Shaping a minibinder for a TetR/AcrR family regulator

How does a small protein hold on to a surface where oily patches lie among long, charged side chains? Covering the oily parts can pay, but stripping water from a charge is costly unless a polar partner takes its place. That is the problem at this site on a TetR/AcrR family transcriptional regulator from Actinomycetes. The structures and binding effects described here all come from computation, not from measurement.

The target sequence: MNSPASGRSYHSPRRAAQAKATRREILETARRLFRERGYAATTVPDVARAAGVSTKTVYLAFPTKRQLLLSVWDLALHGDDEQIPVADRDWFREMIEEPDPGRQMDLYTRNADRKGRFADVLEVIRGAAAADAEIAELWRKMQAEFHDNQRRIVVALQQKGGLRPGLSVDDANDLLWTINHPTVYYMLVTERGWSAEKYRDWLATTLRQQLLGEW

The 69-residue starting binder: DELEELLKEAKRLKKELDEIEEEMEEDEDDEEAEEEYDELFAEFLPVLQAFYYLYEREYGFDGYFKEFF

This is the structural model for those sequences.
């Protein structure tokens, strides 16, 4: 029964592992409630109750509802993903270096159903932006970064002579950003029930048509 | 500045909470320690949240979405 006072300086591996499991359970519960009810209607006490933990436990891990939402997003991005920027991944380099514009688009869209890992959380963040000015600023930055990061894809197409006649890089990037947006995945797959294969085939075909002129 | 004062106060309160938590780990039926923890937590949480609300207004959420494509 006697615990030495010096023991309070160190954490056991079992206790650390249990804390990680509890954190993940809170985040998975929050993701579900945010999706079902929206960000504004979900409270930290709701999440605590649904996860089977005290409200204090949730606030100690996530001091604010904003931090809870952002941690849900972080888990969605990093649960199965490498911590290498997309542009440095082997498949991205393979796609950029592909000499044929049509095949470049096929390589780019080959794993487009990966958006299913995070598309629902992205829609939650979009909804939260309507009610929270700090999240609205974050949303705007996210969209700008998404649009900017895709530009190298259309520049690569242009350098190969692949963009259809009369299509500027700027317009091509706006089309790519719009057609390739995770919201379109969410609408077609999550809301309309399209299979991952149907979505990938539609995306590849549509991008070839709109960017390359391949009708 | 206000951020520094909030952080300093939040850290002070967190240290006190940790000390009470150690007492509760030694005796899980210590109702007096549990009541003390609850009272201190009610003081702690608003200070911690004020710090993060101000921090987020000043510095935002930079870096959270580096890998979004």
């Amino acid at each position: 029964m006697n615990s030495p006072a010096s023991g309070r300086s160190y954490h056991s591996p079992r206790r650390a592992a249990q804390a990680k499991a509890t954190r993940r359970e809170i985040l998975e519960t929050a993701r579900r409630l945010f999706r079902e009810r929206g960000y504004a209607a979900t409270t930290v006490p709701d999440v605590a109750r649904a996860a089977g933990v005290s409200t204090k436990t949730v606030y100690l891990a996530f001091p604010t509802k904003r931090q809870l939402l952002l941690s849900v997003w972080d888990l969605a991005l990093h649960g199965d993903d490498e911590q290498i920027p997309v542009a440095d991944r082997d498949w991205f380099r393979e796609m950029i270096e592909e000499p044929d514009p049509g095949r470049q688009m096929d390589l780019y869209t080959r794993n487009a159903d990966r958006k299913g890992r995070f598309a629902d959380v992205l829609e939650v963040i979009r909804g939260a932006a309507a009610a929270d000015a700090e999240i609205a600023e974050l949303w705007r930055k996210m969209q700008a970064e998404f649009h900017d990061n895709q530009r190298r894809i259309v520049v690569a197409l242009q350098q190969k002579g692949g963009l259809r006649p009369g299509l500027s890089v700027d317009d091509a990037n706006d089309l790519l950003w719009t057609i390739n947006h995770p919201t379109v995945y969410y609408m077609l797959v999550t809301e309309r029930g399209w299979s991952a294969e149907k979505y990938r085939d539609w995306l590849a075909t549509t991008l070839r048509q709109q960017l390359l002129g391949e009708w | 500045d206000e951020l520094e004062e909030l952080l300093k106060e939040a850290k002070r309160l967190k240290k006190e909470l940790d000390e009470i938590e150690e007492e509760m780990e030694e005796d899980e039926d210590d109702e007096e320690a549990e009541e003390e923890y609850d009272e201190l937590f009610a003081e702690f949480l608003p200070v911690l949240q004020a710090f993060y609300y101000l921090y987020e207004r000043e510095y935002g959420f930079d870096g959270y979405f580096k890998e979004f494509f």

The binder meets the target with two helices and the tail-like loop that follows them. Each round is compared with the running best, and its substitutions are carried forward only if the modelled interaction gets stronger.

Problem: What does Glu25Asp + Phe61Leu do to the starting design? The binder's Glu25, in the first helix, forms a salt bridge with target Arg15. Phe61, in the tail, rests against target Arg66, Leu70, Glu134 and Leu138.

Solution: The modelled interaction gets stronger, and this becomes the running best. The binder repositions, Asp25 only grazes Arg15 and its neighbours, and Leu61 keeps the ring's partners while adding target Ile135. A branched side chain may fit this hollow better than a flat ring, though the two substitutions are not tested apart.

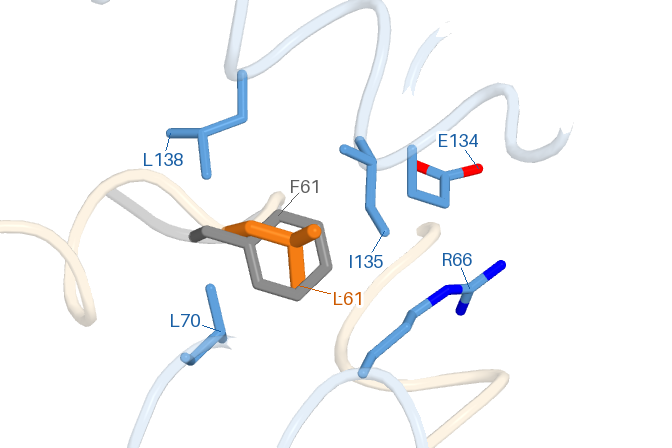
Phe61Leu, with the old side chain in gray, the new one in orange, and target Arg66, Leu70, Glu134, Ile135 and Leu138 in blue. Throughout, dashed lines are the polar contacts of just the one model drawn; the description keeps to bonds found in a majority of the models.

Problem: How does Leu48Ala + Leu61Ala fare? Binder Leu48, in the second helix, leans on target Pro63, while Leu61 occupies the hollow just described.

Solution: The modelled interaction weakens. Ala48 still reaches Pro63, but Ala61 keeps only Leu138. The binder moves and gains contacts with target Leu60 and Pro63, which apparently cannot make up for an underfilled hollow.

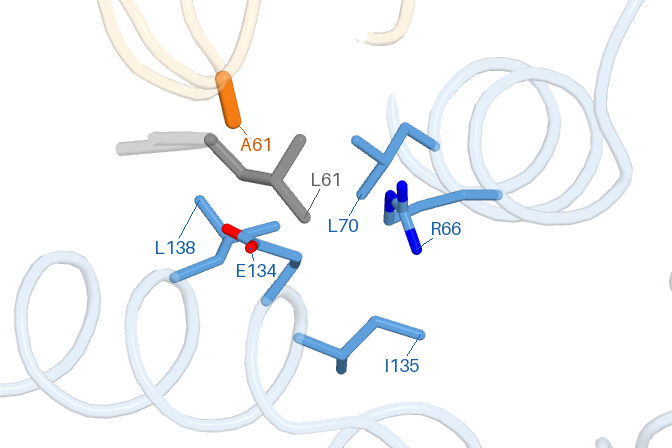
Leu61Ala beside target Arg66, Leu70, Glu134, Ile135 and Leu138.

Problem: What follows from Leu61Gln + Phe65Met? Leu61 sits in its hollow, and Phe65, further along the binder's tail, touches target Leu70, Trp73, Leu138 and Met142.

Solution: The result is a far weaker modelled interaction. In the altered arrangement, Gln61 just brushes Leu70, Met65 finds no lasting partner, and binder Asp62 loses its salt bridge to target Lys141. A polar amide probably suits the oily hollow poorly, although Met65 may share the blame.

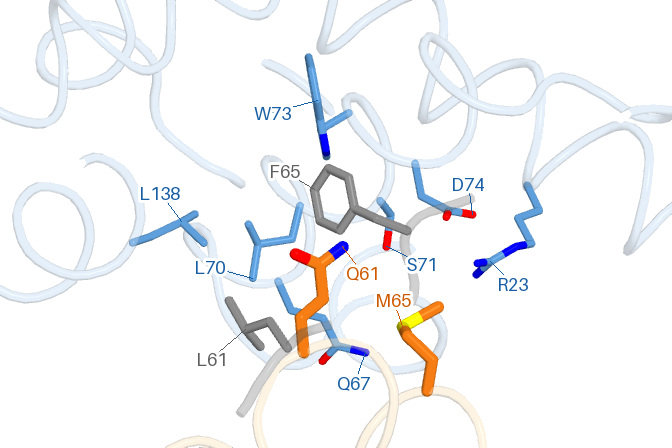
Leu61Gln + Phe65Met, with the old binder laid onto the new pose, near target Leu70, Trp73 and Leu138.

Problem: What about Met24Tyr + Leu45Phe? Binder Met24, in the first helix, has no regular contact with the target. Leu45, in the second, lies against target Tyr59.

Solution: The modelled interaction gets much weaker. Tyr24 stays off the interface and Phe45 still meets Tyr59, so the contacts do not explain the loss. The ring may be an awkward shape for this spot.

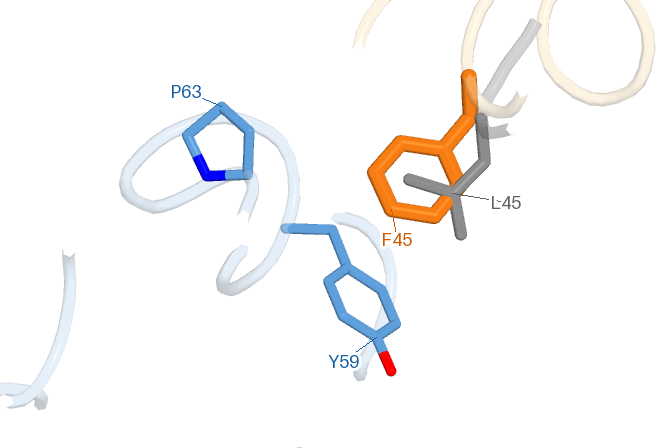
Leu45Phe with target Tyr59 and Pro63.

Problem: Where does Phe44Trp + Tyr64Leu lead? Phe44, in the binder's second helix, skims target Leu60, and Tyr64, in the tail, rests on target Leu70.

Solution: The modelled interaction is about the same, so the running best stays. Trp44 settles against Leu60, Leu64 keeps Leu70, and binder Glu56 gains a hydrogen bond to target Gln67. Position 64 seems able to cover Leu70 without an aromatic ring.

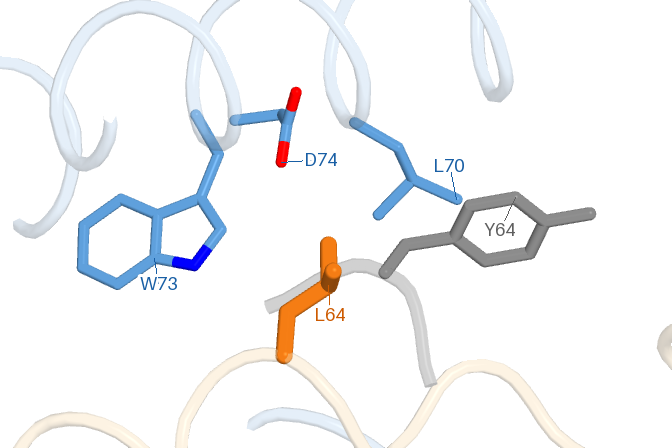
Tyr64Leu, with the old binder overlaid on the new pose, beside target Leu70, Trp73 and Asp74.

Problem: What happens with Phe41Asp + Phe69Tyr? Phe41, in the binder's second helix, covers target Lys56 and Leu60. Phe69, at the tail's tip, touches target Phe146.

Solution: The modelled interaction is far weaker, and the binder's placement is too uncertain to read new contacts from. Putting a carboxylate where a ring covered Leu60 is a plausible cause, but the effect of Tyr69 cannot be separated out.

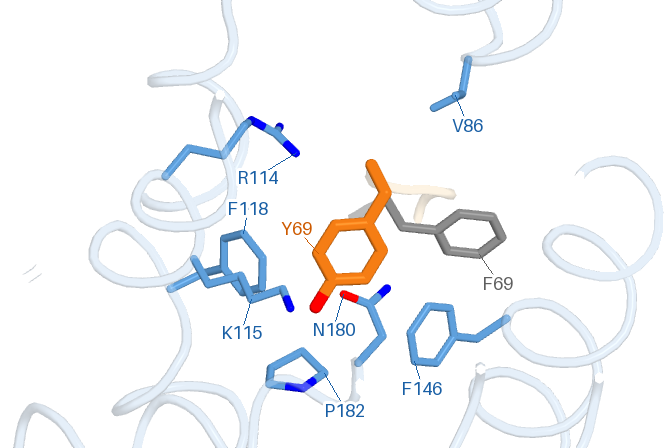
Phe69Tyr amid target residues including Phe118, Phe146 and Pro182.

Problem: How does the design respond to Glu26Pro + Phe65Val? Glu26, at the end of the binder's first helix, lightly touches target Arg8 and Ser9. Phe65 lies among target Leu70, Trp73, Leu138 and Met142.

Solution: Little changes in the modelled interaction, and neither substitution is kept. Pro26 has no stable contact, Val65 retains Leu138 and Met142, and binder Glu67 picks up target Val86. The large ring at position 65 appears dispensable.

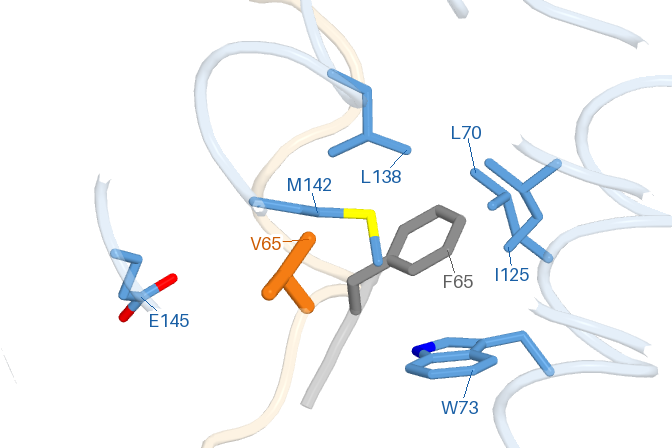
Phe65Val with target Leu70, Trp73, Leu138 and Met142.

Problem: What comes of Asp27Gln + Phe44Met? Asp27, in the loop between the binder's helices, has no consistent target partner, and Phe44 skims target Leu60.

Solution: The modelled interaction gets weaker. Gln27 remains unengaged and Met44 skims Leu60 as before, while the tail adds contacts with target Glu145 and Leu77. Nothing in these contacts accounts for the decline.

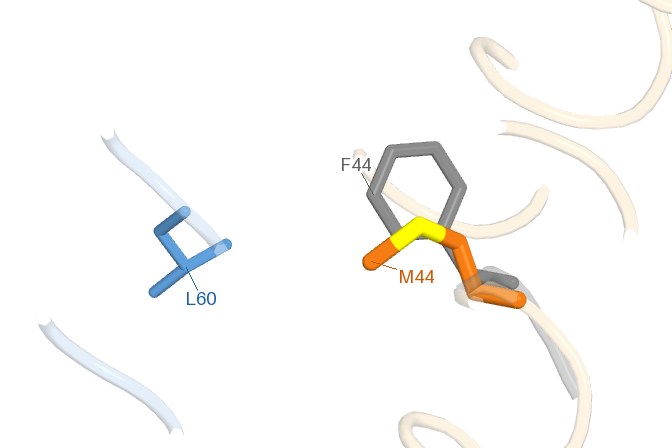
Phe44Met next to target Leu60.

Problem: What is the effect of Leu45Tyr + Phe69Lys? Binder Leu45 lies against target Tyr59, and binder Phe69 against target Phe146.

Solution: A much weaker modelled interaction results. The binder sits differently, Tyr45 loses its hold on Tyr59, and Lys69 merely grazes target Pro85. Both nonpolar contacts are gone, and either loss could matter. As with Phe45, a ring may fit this position badly.

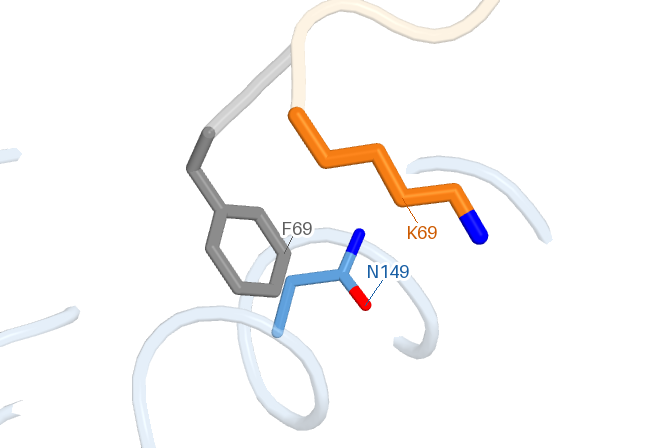
Phe69Lys, with the old binder laid onto the new pose, and target Asn149.

Problem: How does Glu21Arg + Tyr37Val turn out? Glu21, in the binder's first helix, forms a salt bridge with target Arg15. Tyr37, in the second, lightly touches target Lys56 and Leu60.

Solution: The modelled interaction weakens sharply. Neither new residue keeps a lasting contact. Arg21 puts a positive charge near Arg15, which may repel it, while Val37 is shorter and less suited to a helix than tyrosine. Either could contribute.

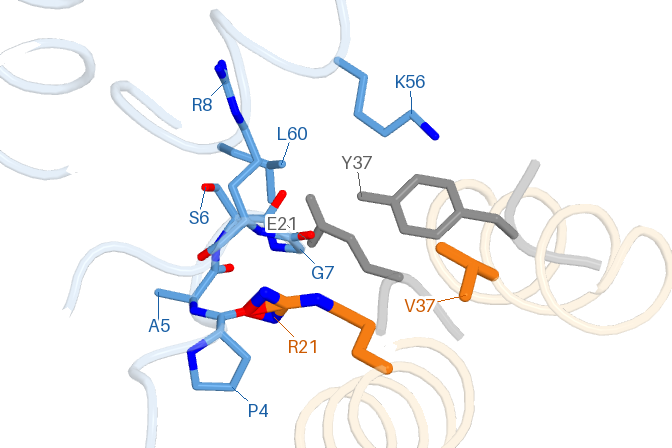
Glu21Arg + Tyr37Val, with target residues including Arg8, Lys56 and Leu60.

Problem: What does Glu28Asp + Lys66Arg bring? Glu28, between the binder's helices, has no regular target contact. Lys66, in the tail, brushes target Trp73, Asp74 and Leu77.

Solution: The modelled interaction holds about level, so the running best is unchanged. Asp28 stays uninvolved, while the binder's new Arg66 leans on Leu77 and forms a salt bridge with Asp74. That bridge may only just repay the cost of displacing water from both charges.

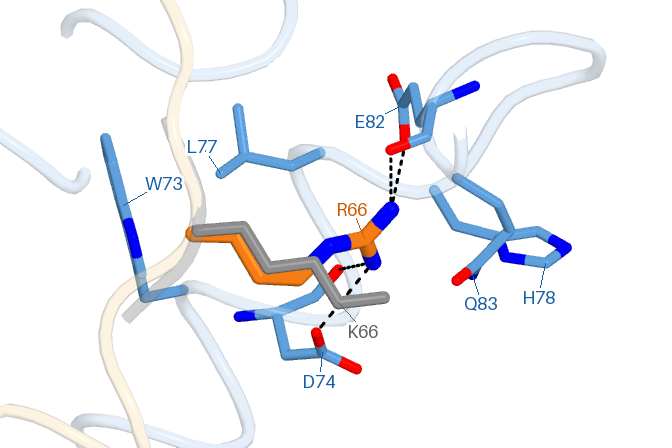
Lys66Arg near target Trp73, Asp74 and Leu77.

Problem: What happens under Leu45Val + Leu48Met? In the binder's second helix, these leucines meet target Tyr59 and Pro63, respectively.

Solution: The modelled interaction becomes far weaker. Both contacts survive, though the binder moves, so the cause is not evident from them. Phe, Tyr and Val at position 45 have each accompanied a large loss, which suggests that leucine's shape matters, but each came with another substitution.

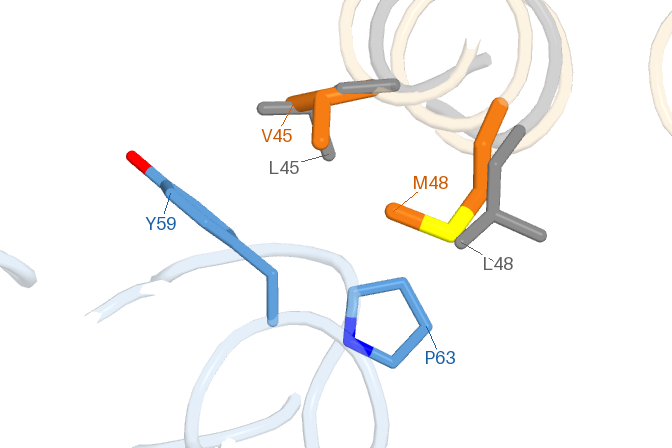
Leu45Val + Leu48Met with target Tyr59 and Pro63.

Problem: What do we get from Glu21Gln + Phe65Pro? Binder Glu21 pairs with target Arg15, and Phe65 touches target Leu70, Trp73, Leu138 and Met142.

Solution: The modelled interaction strengthens, making this the new running best. Gln21 gives up the salt bridge, so losing that bridge alone is unlikely to explain the Arg21 result. The binder resettles with Pro65 against target Leu70, Ser71 and Asp74, and binder Lys66 makes a backbone hydrogen bond to target Gln67. Proline restricts the backbone and may steady the tail along this helix, though Gln21 could also contribute.

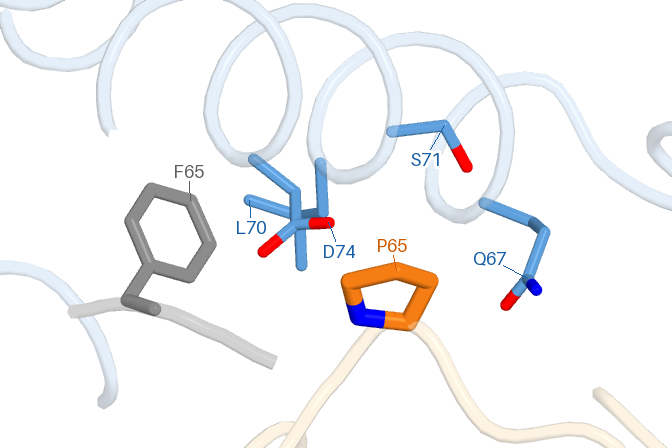
Phe65Pro, with the old binder overlaid on the new pose, beside target Gln67, Leu70, Ser71 and Asp74.

Problem: How does Glu28Pro + Asp62Ala compare? Binder Glu28 has no steady partner, and Asp62, in the tail, now sits near the similarly charged target Glu145.

Solution: The modelled interaction is essentially unchanged, and the pair is not carried forward. Pro28 stays off the interface, and Ala62 grazes target Leu138 and Lys141. Removing the like-charge pairing brings no evident gain, perhaps because water already screens it.

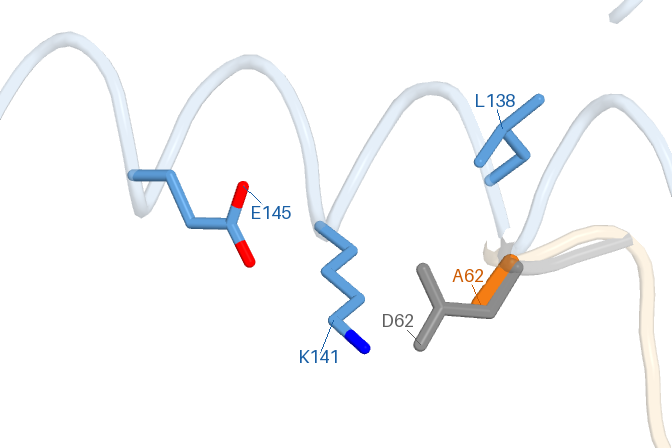
Asp62Ala with target Leu138, Lys141 and Glu145.

Problem: What results from Tyr52Met + Leu61Phe? Tyr52, in the binder's second helix, rests on target Pro63 and Thr64. Leu61 meets target Arg66, Leu70, Glu134, Ile135 and Leu138.

Solution: The modelled interaction gets much weaker. Met52 trades Thr64 for Gln67, and Phe61 misses Ile135. Binder Tyr53 also loses target Thr64, while Tyr64 and Pro65 leave target Leu70. This agrees with the first round in suggesting leucine fits best at 61, although Met52 may account for some of the loss.

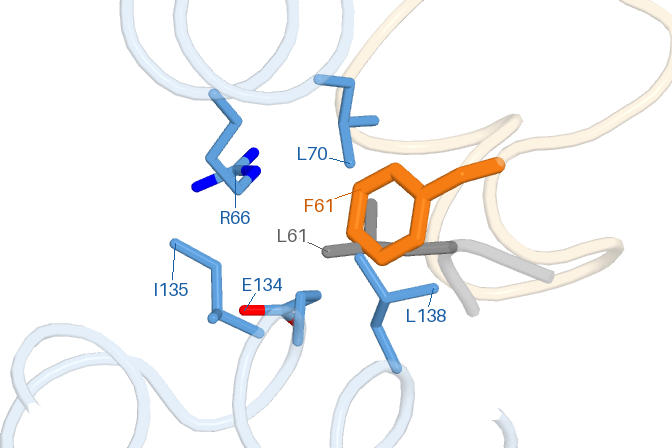
Leu61Phe among target Arg66, Leu70, Glu134, Ile135 and Leu138.

The best design overall carries Glu21Gln + Glu25Asp + Phe61Leu + Phe65Pro. Its modelled interaction is stronger than the starting binder's, and its interface is predicted with confidence.

The final sequence: DELEELLKEAKRLKKELDEIQEEMDEDEDDEEAEEEYDELFAEFLPVLQAFYYLYEREYGLDGYPKEFF

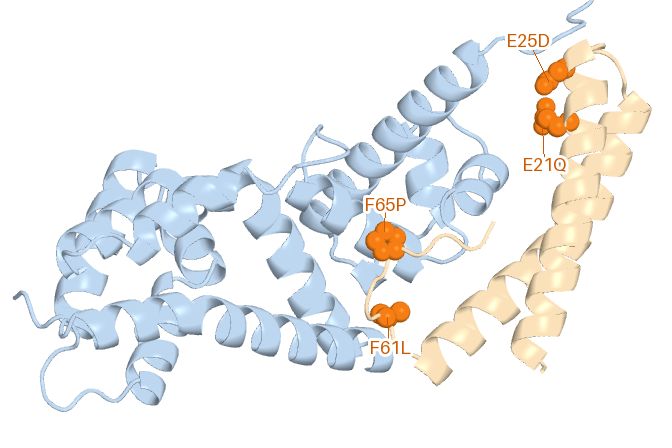
The whole final complex, with the target in pale blue, the binder in pale orange, and side chains that differ from the start as orange spheres.

What does this target want from a binder? Since every round pairs two substitutions, single-position preferences remain inferences. The predictions favor a leucine at binder position 61, reaching target Leu70, Ile135 and Leu138. Nearby, they favor nonpolar cover for Leu70 from position 64 and a proline at 65. Along the second helix, they favor keeping Phe41 over target Lys56 and Leu60, Leu45 on Tyr59, and Leu48 and Tyr52 around Pro63.

Polar contacts complete the modelled interface. Binder Asp25, Asp38 and Glu56 pair with target Arg15, Lys56 and Arg66, respectively, and binder Gln49 hydrogen-bonds to the backbone of target Pro63. The predictions argue against tiny, polar or aromatic side chains at 61, rings or valine at 45, an acid at 41, and a positive charge at 21. They favor a well-fitted nonpolar surface over simply adding bulk or another salt bridge.